The target is the fungal mitochondrial 10 kDa heat shock protein.

Target sequence: MSTALKSIKSLAPLLDRVLVQRIKAETRTAAGIYLPESSVKELNEARVLAVGPGGLDKDGKRVSCGVQAGDKVLIPQYGGSPVKVGEEEYTLFRDHDILAKINE

Starting nanobody binder, numbered sequentially like the target: QVKLQQSGGGLVQPGGSLRLSCAASESDDYVYLWGWYRQAPGNQRELVATISFNDNIRYADSVKGRFTISRDNAKNTVYLQMNNLEPGDTAVYYCNLRAIYKNGDTEDYWGQGTQVTVSS

A model of the two together, with the target as the first chain:
């Protein structure tokens, strides 16, 4: 019990790691027609759920992550470290691998 | 469904302090972000402060050093301590709880709003 993740909230990113959840594209047209899987693009956008305290520079000084919880971000199509909790899927990225913050 | 009840607003002179509270009627395992927003007449609603489930805190630049966000998970309550208030802080303040689901969609729970007026 104490060693198993019960929710993603038990996971605290270390160093400059950033916990995100990918935003999935709509798979239905306005007319309700389901698109085939081959025509659905994987969405490269995600929500930041949590960030680590930041990495260390060459002098050992803490450098905060470039994104914050709540931000919408552009992530690489591939990469990151997947984390599954039940049916829910999340991804850990290093701060420097996140491509951009999407201003809303 | 989660209902939010705000309290603590009012009229204060410049330099004064107020503490806002926002109590949720129940916990929601998908809520990952707690926040305070404000809206002055003629302006868009703007972020004031947020706190995540792992205590990442974000402040708007205009309130850094004067406002403090905190939460009490046992009471399902988030707080905003506002010190050294300025007339520019006059607005309706809203608390927000944000949930995120497995497809990345968010759901926002909003409080009813509370007026903060800094008279000068």
């Amino acid at each position: 019990m104490s060693t198993a993740l019960k929710s993603i909230k038990s996971l605290a990113p270390l160093l400059d790691r950033v916990l995100v959840q990918r935003i999935k594209a709509e798979t239905r047209t306005a007319a309700g027609i389901y698109l085939p899987e081959s025509s659905v693009k994987e969405l490269n956008e995600a929500r930041v759920l949590a960030v680590g305290p930041g990495g260390l520079d060459k002098d050992g000084k803490r450098v905060s992550c470039g994104v914050q919880a709540g931000d919408k971000v552009l992530i690489p199509q591939y990469g990151g470290s997947p984390v599954k909790v039940g049916e829910e899927e999340y991804t850990l990225f290093r701060d420097h691998d996140i491509l951009a913050k999407i201003n809303e | 469904q989660v209902k939010l009840q705000q309290s603590g607003g009012g009229l204060v002179q410049p330099g004064g302090s107020l503490r806002l509270s926002c109590a949720a009627s129940e916990s929601d395992d998908y809520v990952y972000l707690w926040g305070w927003y404000r809206q002055a007449p003629g302006n868009q609603r703007e972020l004031v402060a947020t706190i995540s489930f792992n205590d990442n805190i974000r402040y708007a630049d205009s309130v850094k050093g004067r406002f403090t966000i905190s939460r009490d998970n046992a009471k399902n309550t988030v707080y905003l301590q506002m010190n050294n208030l300025e007339p520019g802080d006059t607005a309706v303040y809203y608390c927000n709880l944000r949930a995120i689901y497995k497809n990345g969609d968010t759901e926002d729970y909003w409080g009813q709003g509370t007026q903060v007026t800094v008279s000068s």

All structures and changes in binding described here are computed predictions, and none has been measured.

Is the binder predicted to bind better with Ser52 to Arg, Ile100 to Arg and Gly104 to Leu? No, far worse, so the starting design remains the reference. The binder's Ile100, in CDR3, rests against the target's Gln21, Arg47 and Leu49, while its Ser52 and Gly104 only graze the surface. The variant cannot be placed reliably, but an arginine beside the target's Arg47 could plausibly be repelled.

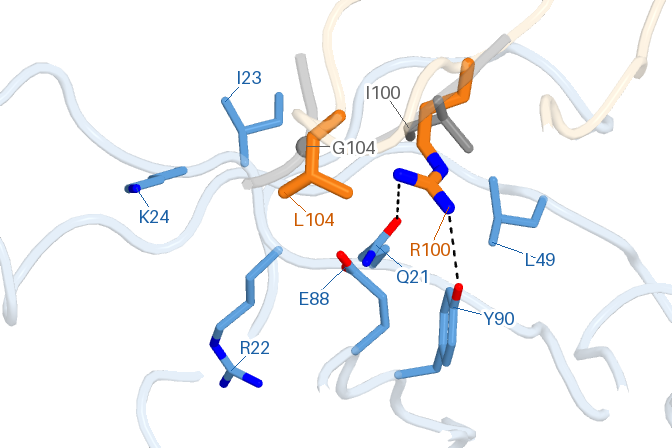
Ile100 to Arg and Gly104 to Leu near the target's Gln21, Arg22, Ile23 and Leu49, with old side chains gray, new ones orange and target residues blue. These views use one predicted model apiece and draw its polar contacts as dashes; a bond that most other predictions lack is treated as absent in the text.

Are Val31 to Leu and Leu33 to Asn, both in CDR1, likely to hurt the interaction? No, they are predicted to help, and this variant becomes the reference. Val31 offers a backbone hydrogen bond to the target's Lys9, whereas the longer leucine lies against target Ile8, Lys9 and Leu49. Asn33 keeps the old contact with target Ala69 and adds hydrogen bonds to that residue's backbone and to Gln68. The binder also shifts, letting its Arg58 bond to the backbone of target Cys65 and Val67, so the gain may have several sources.

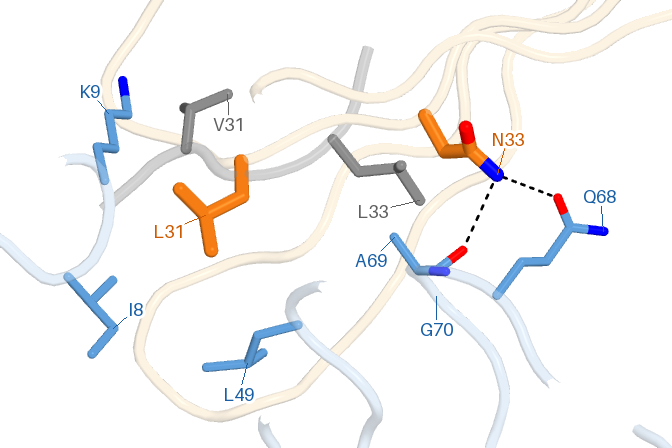
Val31 to Leu and Leu33 to Asn beside the target's Ile8, Lys9, Leu49, Gln68 and Ala69.

Assume Asn54 to Asp and Ile100 to Leu are introduced. Is binding predicted to drop? No, it stays about level, and the reference is unchanged. In CDR2, Asp54 preserves the hydrogen bond to the target's Val51 backbone and adds contact with Ala50 and Ala69. Leu100 trades target Ala69 and Gly70 for Arg47. As the binder moves, its Phe53 gains contacts and its Leu31 loses them, which may roughly cancel.

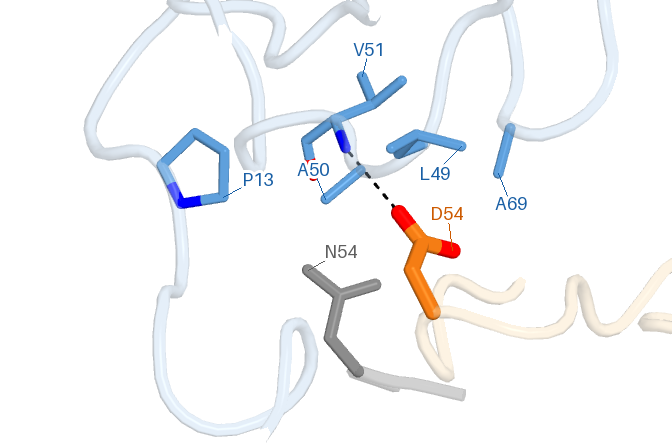
Asn54 to Asp beside the target's Ala50, Val51 and Ala69.

Does modelled binding improve with the CDR2 swaps Phe53 to Trp, Asp55 to Gly and Arg58 to Asn? No, it is much worse. In the reference, Phe53 touches the target's Lys9 and Ala50, and Asp55 has no lasting partner. The variant's position is uncertain, but asparagine is probably too short to reproduce the backbone bonds of Arg58.

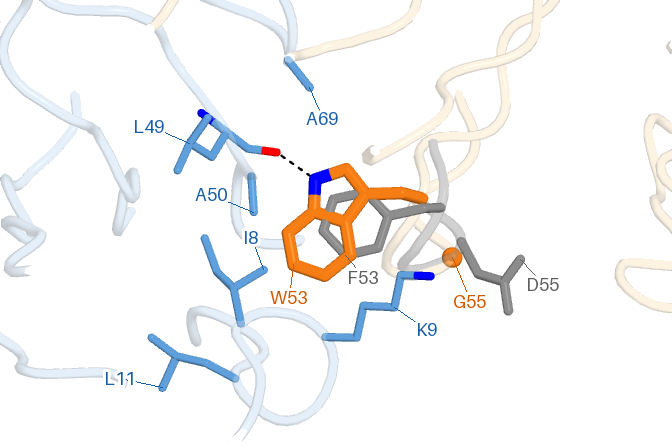
Phe53 to Trp and Asp55 to Gly near the target's Lys9, Leu49 and Ala50.

Would Tyr30 to Phe, Asn33 to Ser and Arg58 to Lys be expected to hurt? Yes, badly, and no dependable complex emerges. Tyr30 only brushes the target's Lys9, but the other two swaps alter hydrogen-bonding side chains around target Gln68. Lysine keeps the charge yet lacks arginine's broad, flat array of donors, so charge alone may not suffice.

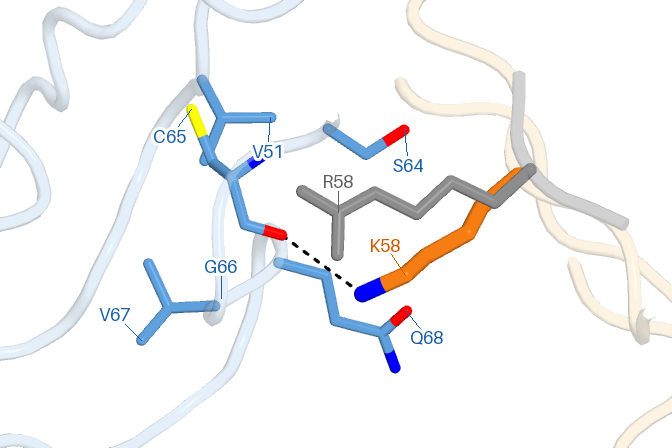
Arg58 to Lys beside the target's Cys65, Val67 and Gln68.

Suppose the binder takes Tyr30 to Trp, Thr50 to Glu and Gly104 to Arg. Is binding predicted to fall? Yes, it falls. Thr50, in CDR2, hydrogen-bonds to the target's Gln68, and the Gly104 backbone to target Arg47. The new contacts are unresolved, though three larger side chains might crowd the interface, and Arg104 would bring like charges together.

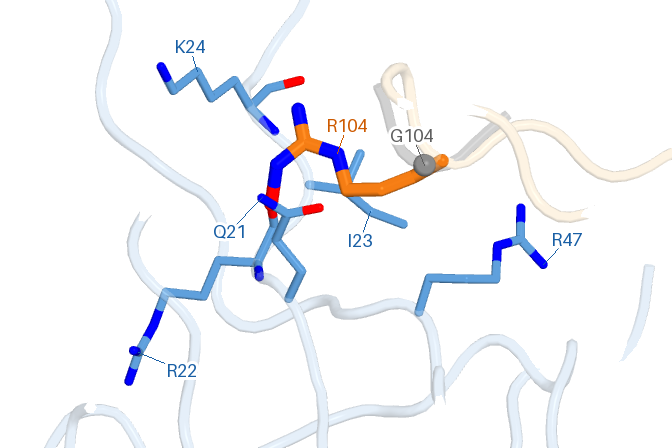
Gly104 to Arg near the target's Gln21, Ile23 and Arg47.

Do Thr50 to Asp, Arg98 to Ile and Thr106 to His give better predicted binding? No, far worse, with no settled placement. In CDR3, Arg98 bonds to the target's Gly70 backbone and forms a salt bridge with target Glu104, neither of which an isoleucine side chain can do. The other swaps may also disturb contacts with target Gln68 and Arg47.

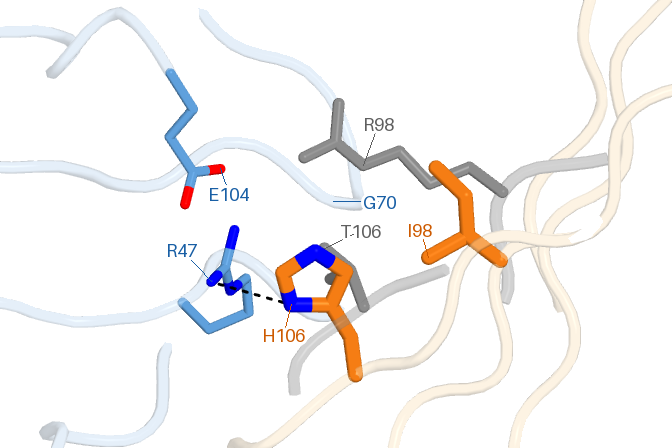
Thr106 to His and Arg98 to Ile near the target's Arg47, Gly70 and Glu104.

Are Asn33 to Asp, Thr50 to Ala and Thr106 to Ile likely to weaken the interaction? Yes, sharply, in the prediction. Asn33 and Thr50 both hydrogen-bond to the target's Gln68, and these swaps remove their side-chain donors. That is a possible cause, although the variant's contacts cannot be established.

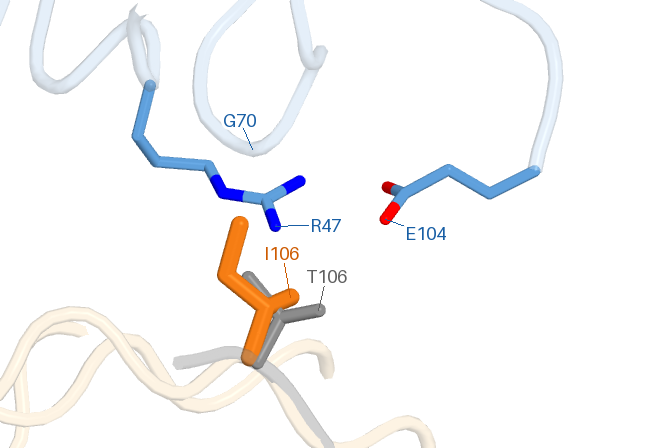
Thr106 to Ile, laid onto the reference pose, near the target's Arg47, Gly70 and Glu104.

With Phe53 to Leu, Asn54 to Ala and Gly104 to Leu in place, is binding predicted to drop? Yes, steeply, and the binder has no clear position. Leucine offers less surface than the ring lying against the target's Lys9 and Ala50, and alanine cannot replace the side-chain bond to target Val51. Either loss, or the bulk of Leu104, could be responsible.

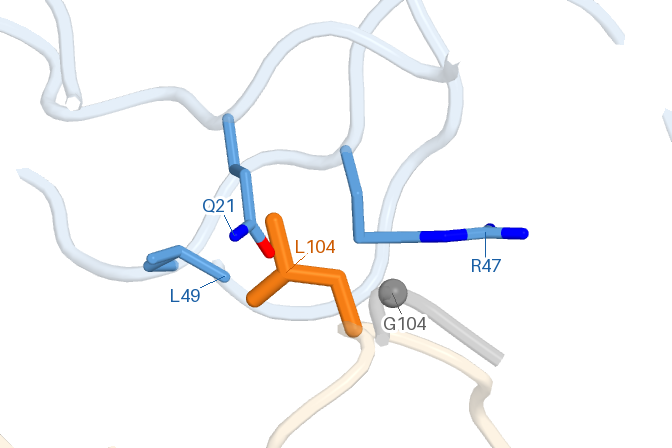
Gly104 to Leu, laid onto the reference pose, near the target's Gln21, Arg47 and Leu49.

Is the binder expected to do better with Arg58 to Ser, Lys102 to Asn and Thr106 to Gln? No, much worse, without a trustworthy complex. Lys102, in CDR3, holds the target's Gln21 through its backbone, which asparagine could also do, and Thr106 leans on target Arg47. Losing the long reach of Arg58 seems the likeliest problem.

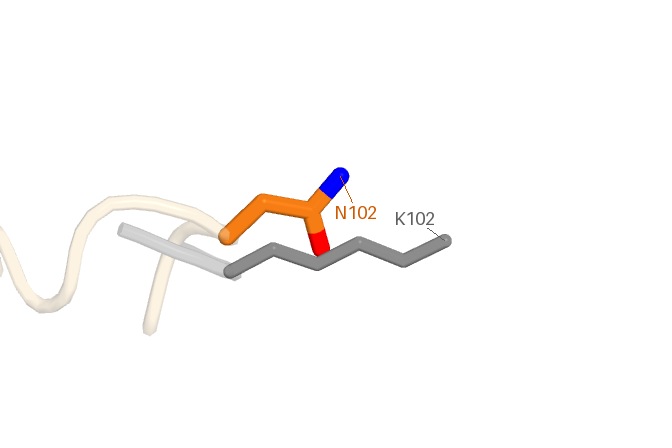
Lys102 to Asn, laid onto the reference pose, with no target residue near enough to draw.

Might Phe53 to Trp, Arg98 to Lys and Glu107 to Lys harm the interaction? No, they are predicted to strengthen it, and this variant becomes the reference. Trp53 retains the target's Lys9 and Ala50 and adds Leu49, both by touch and by a hydrogen bond to its backbone. A phenylalanine ring has no such donor. Lys98 still meets target Gly70 and loses the close approach to the like-charged Arg47, but also gives up arginine's hydrogen bond and salt bridge. Position 107 has no steady contact either way, and the binder's Asn33 loses its contacts. Tryptophan is an appealing explanation, though it is not tested alone.

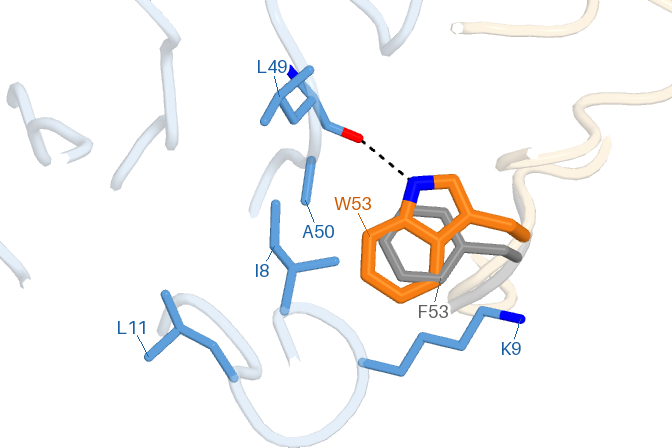
Phe53 to Trp beside the target's Lys9, Leu49 and Ala50.

Assume Trp53 to Phe and Arg58 to Asn are made. Does predicted binding decline? Yes, greatly, and the placement becomes unreliable. Both swaps remove side chains that bond to the target's backbone, at Leu49 and at Cys65 and Val67. Since earlier references manage with Phe53, suspicion falls mainly on Asn58.

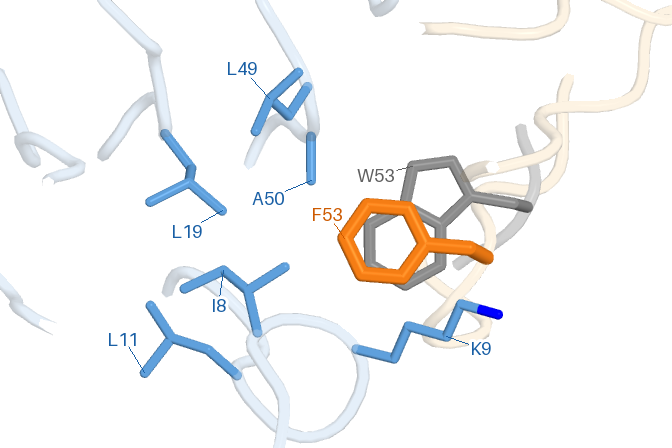
Trp53 to Phe beside the target's Lys9, Leu49 and Ala50.

Is modelled binding better with Tyr30 to Glu, Asn56 to Val and Gly104 to Thr? Yes, better, and this variant is the new reference. In CDR2, Val56 gives up a hydrogen bond to the target's Gly52 but covers Val51, Gly52 and Pro53, a largely nonpolar stretch that suits it. Thr104 keeps the backbone bond to target Arg47, loses the one to Gln21, and nestles against both residues. Glu30, like the tyrosine, only skims target Lys9, so the closer fit at 56 and 104 is the likelier source of the gain.

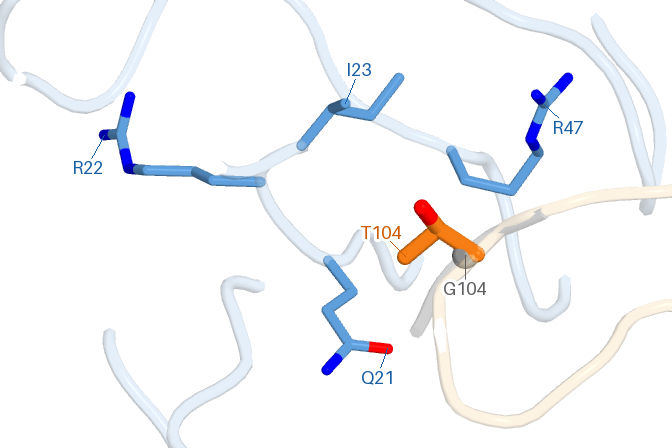
Gly104 to Thr beside the target's Gln21, Ile23 and Arg47.

Are Asp55 to Gly, Arg58 to Asn and Thr104 to Gly likely to hurt? Yes, the predicted loss is large. Asn58 hydrogen-bonds to the target's Ser64 but abandons Cys65, Val67 and Gln68. Gly104 keeps its backbone bond to target Arg47 without the threonine's snug fit, while position 55 stays out of steady contact. The result is consistent with arginine acting as an anchor.

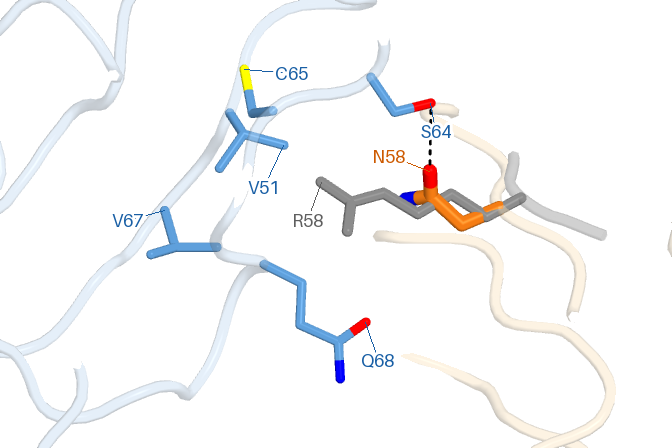
Arg58 to Asn near the target's Ser64, Cys65, Val67 and Gln68.

If Thr50 to Tyr, Arg58 to Phe and Thr104 to Gln are introduced, is binding predicted to drop? Yes, it drops. Tyr50 makes fuller contact with the target's Gln68, and Gln104 adds a hydrogen bond to target Gln21. Phe58, however, has no side-chain donors and merely brushes target Ser64, a loss that apparently outweighs those gains.

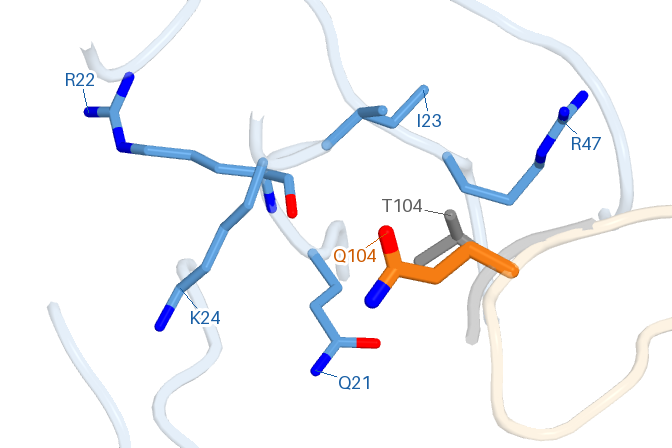
Thr104 to Gln beside the target's Gln21, Ile23 and Arg47.

Does the prediction improve with Glu30 to Phe, Leu31 to Val and Thr106 to Glu? No, it is far worse. Phe30 takes over the target's Ile8 and Lys9 as the shorter Val31 loses hold, and Glu106 gains a salt bridge with target Arg47. But the binder shifts, separating its Val56 from target Pro53 and its Ile100 from target Ala69 and Gly70. The new charge pair seems unable to repay the poorer fit.

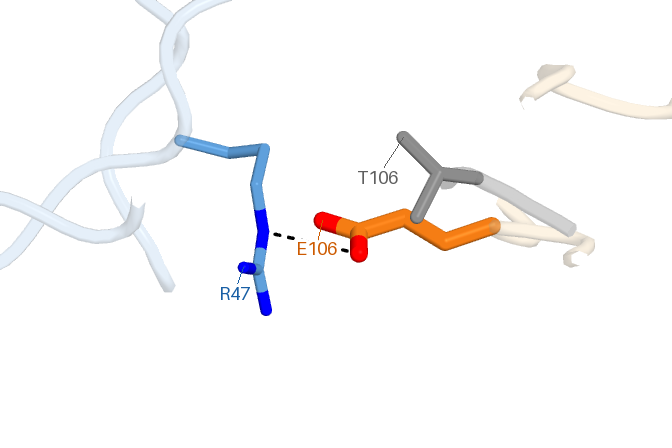
Thr106 to Glu beside the target's Arg47, with the old binder laid onto the new pose.

Could Asp29 to Ser, Ile100 to Asp and Thr104 to Pro damage the interaction? Yes, severely, according to the prediction, which yields no firm placement. Asp29, in CDR1, hardly meets the target. Asp100 would put a charge where isoleucine covers the target's nonpolar Leu49, Ala69 and Gly70, and proline restricts a backbone that bonds to target Arg47. Either might unsettle CDR3.

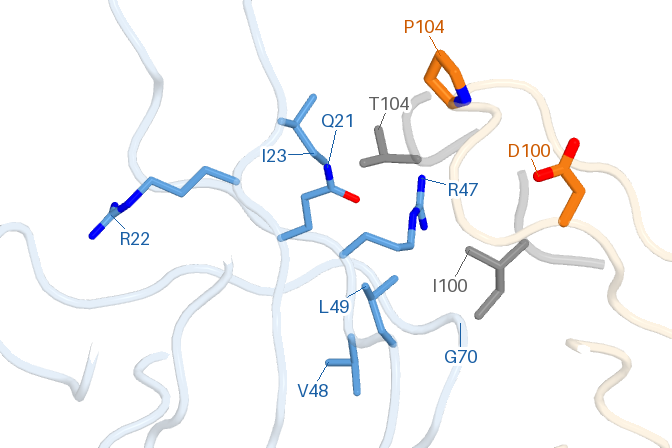
Thr104 to Pro and Ile100 to Asp, laid onto the reference pose, near the target's Gln21, Arg47, Leu49 and Gly70.

Suppose Glu30 to Met, Asn54 to Phe and Thr104 to Ile are introduced. Is binding expected to fall? Yes, a long way. Met30 gains a backbone bond to the target's Lys9, Ile104 adds target Ile23, and Phe54 spreads across target Lys9, Leu11, Ala12, Pro13 and Ala50. Yet the bond to target Val51 disappears, and the binder's Trp53 loses both its bond to target Leu49 and its contact with Ala50. Extra nonpolar surface appears a poor exchange for these backbone bonds.

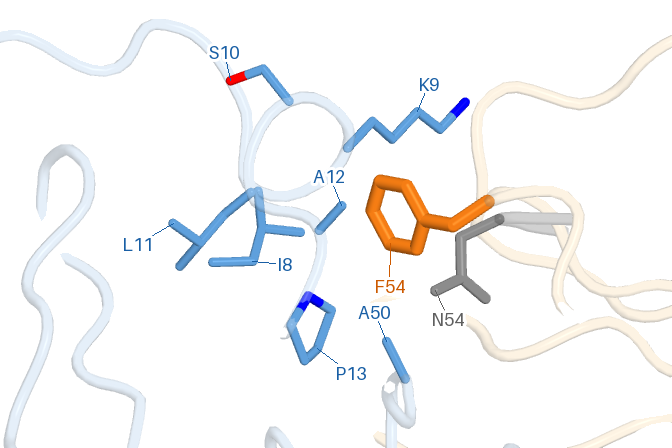
Asn54 to Phe near the target's Lys9, Leu11, Ala12, Pro13 and Ala50.

Is the binder predicted to bind better with Ile57 to Thr and Lys102 to Pro? No, worse. Position 57, in CDR2, has no steady partner, and position 102 only grazes the target before and after. Although the binder's Asn103 gains bonds to target Gln21, its Thr104 loses contact with that residue and the bond to target Arg47, and its Lys98 leaves target Gly70. Proline may be reshaping the loop.

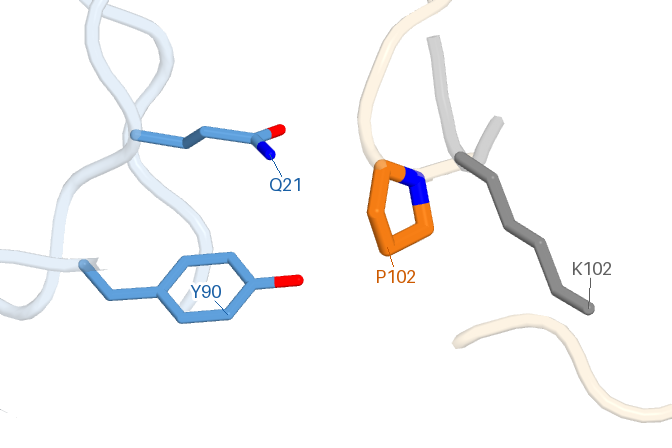
Lys102 to Pro near the target's Gln21 and Tyr90.

The best design is therefore the reference carrying Tyr30 to Glu, Val31 to Leu, Leu33 to Asn, Phe53 to Trp, Asn56 to Val, Arg98 to Lys, Gly104 to Thr and Glu107 to Lys. It is predicted to bind far better than the start, with a confidently modelled interface.

Final sequence: QVKLQQSGGGLVQPGGSLRLSCAASESDDELYNWGWYRQAPGNQRELVATISWNDVIRYADSVKGRFTISRDNAKNTVYLQMNNLEPGDTAVYYCNLKAIYKNTDTKDYWGQGTQVTVSS

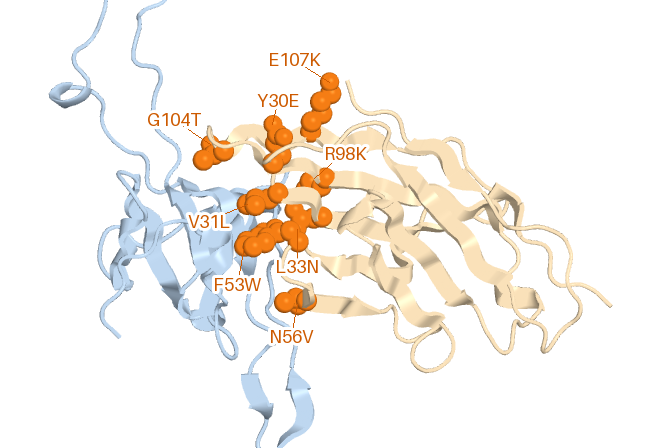
The whole final complex, with the target pale blue, the binder pale orange and side chains that differ from the start as orange spheres.

For this target, the predictions favor CDR2 side chains that donate hydrogen bonds to exposed backbone: Trp53 to the target's Leu49, Asn54 to its Val51, and Arg58 to its Cys65 and Val67. Around these, they favor well-fitted nonpolar residues: Leu31 against the target's Ile8 and Lys9, Val56 over its Val51 to Pro53, and Ile100 on its Leu49, Ala69 and Gly70. Compact threonines at binder positions 104 and 106 suit the target's Arg47, and the binder's Lys98 lies against target Gly70.

Because the swaps come in groups, each preference is an inference. The most consistent is to keep Arg58, since every variant replacing it is predicted to bind worse. The predictions also discourage a charge at binder position 100, proline at 102 or 104, and added bulk or salt bridges that come at the expense of the existing backbone bonds and nonpolar fit.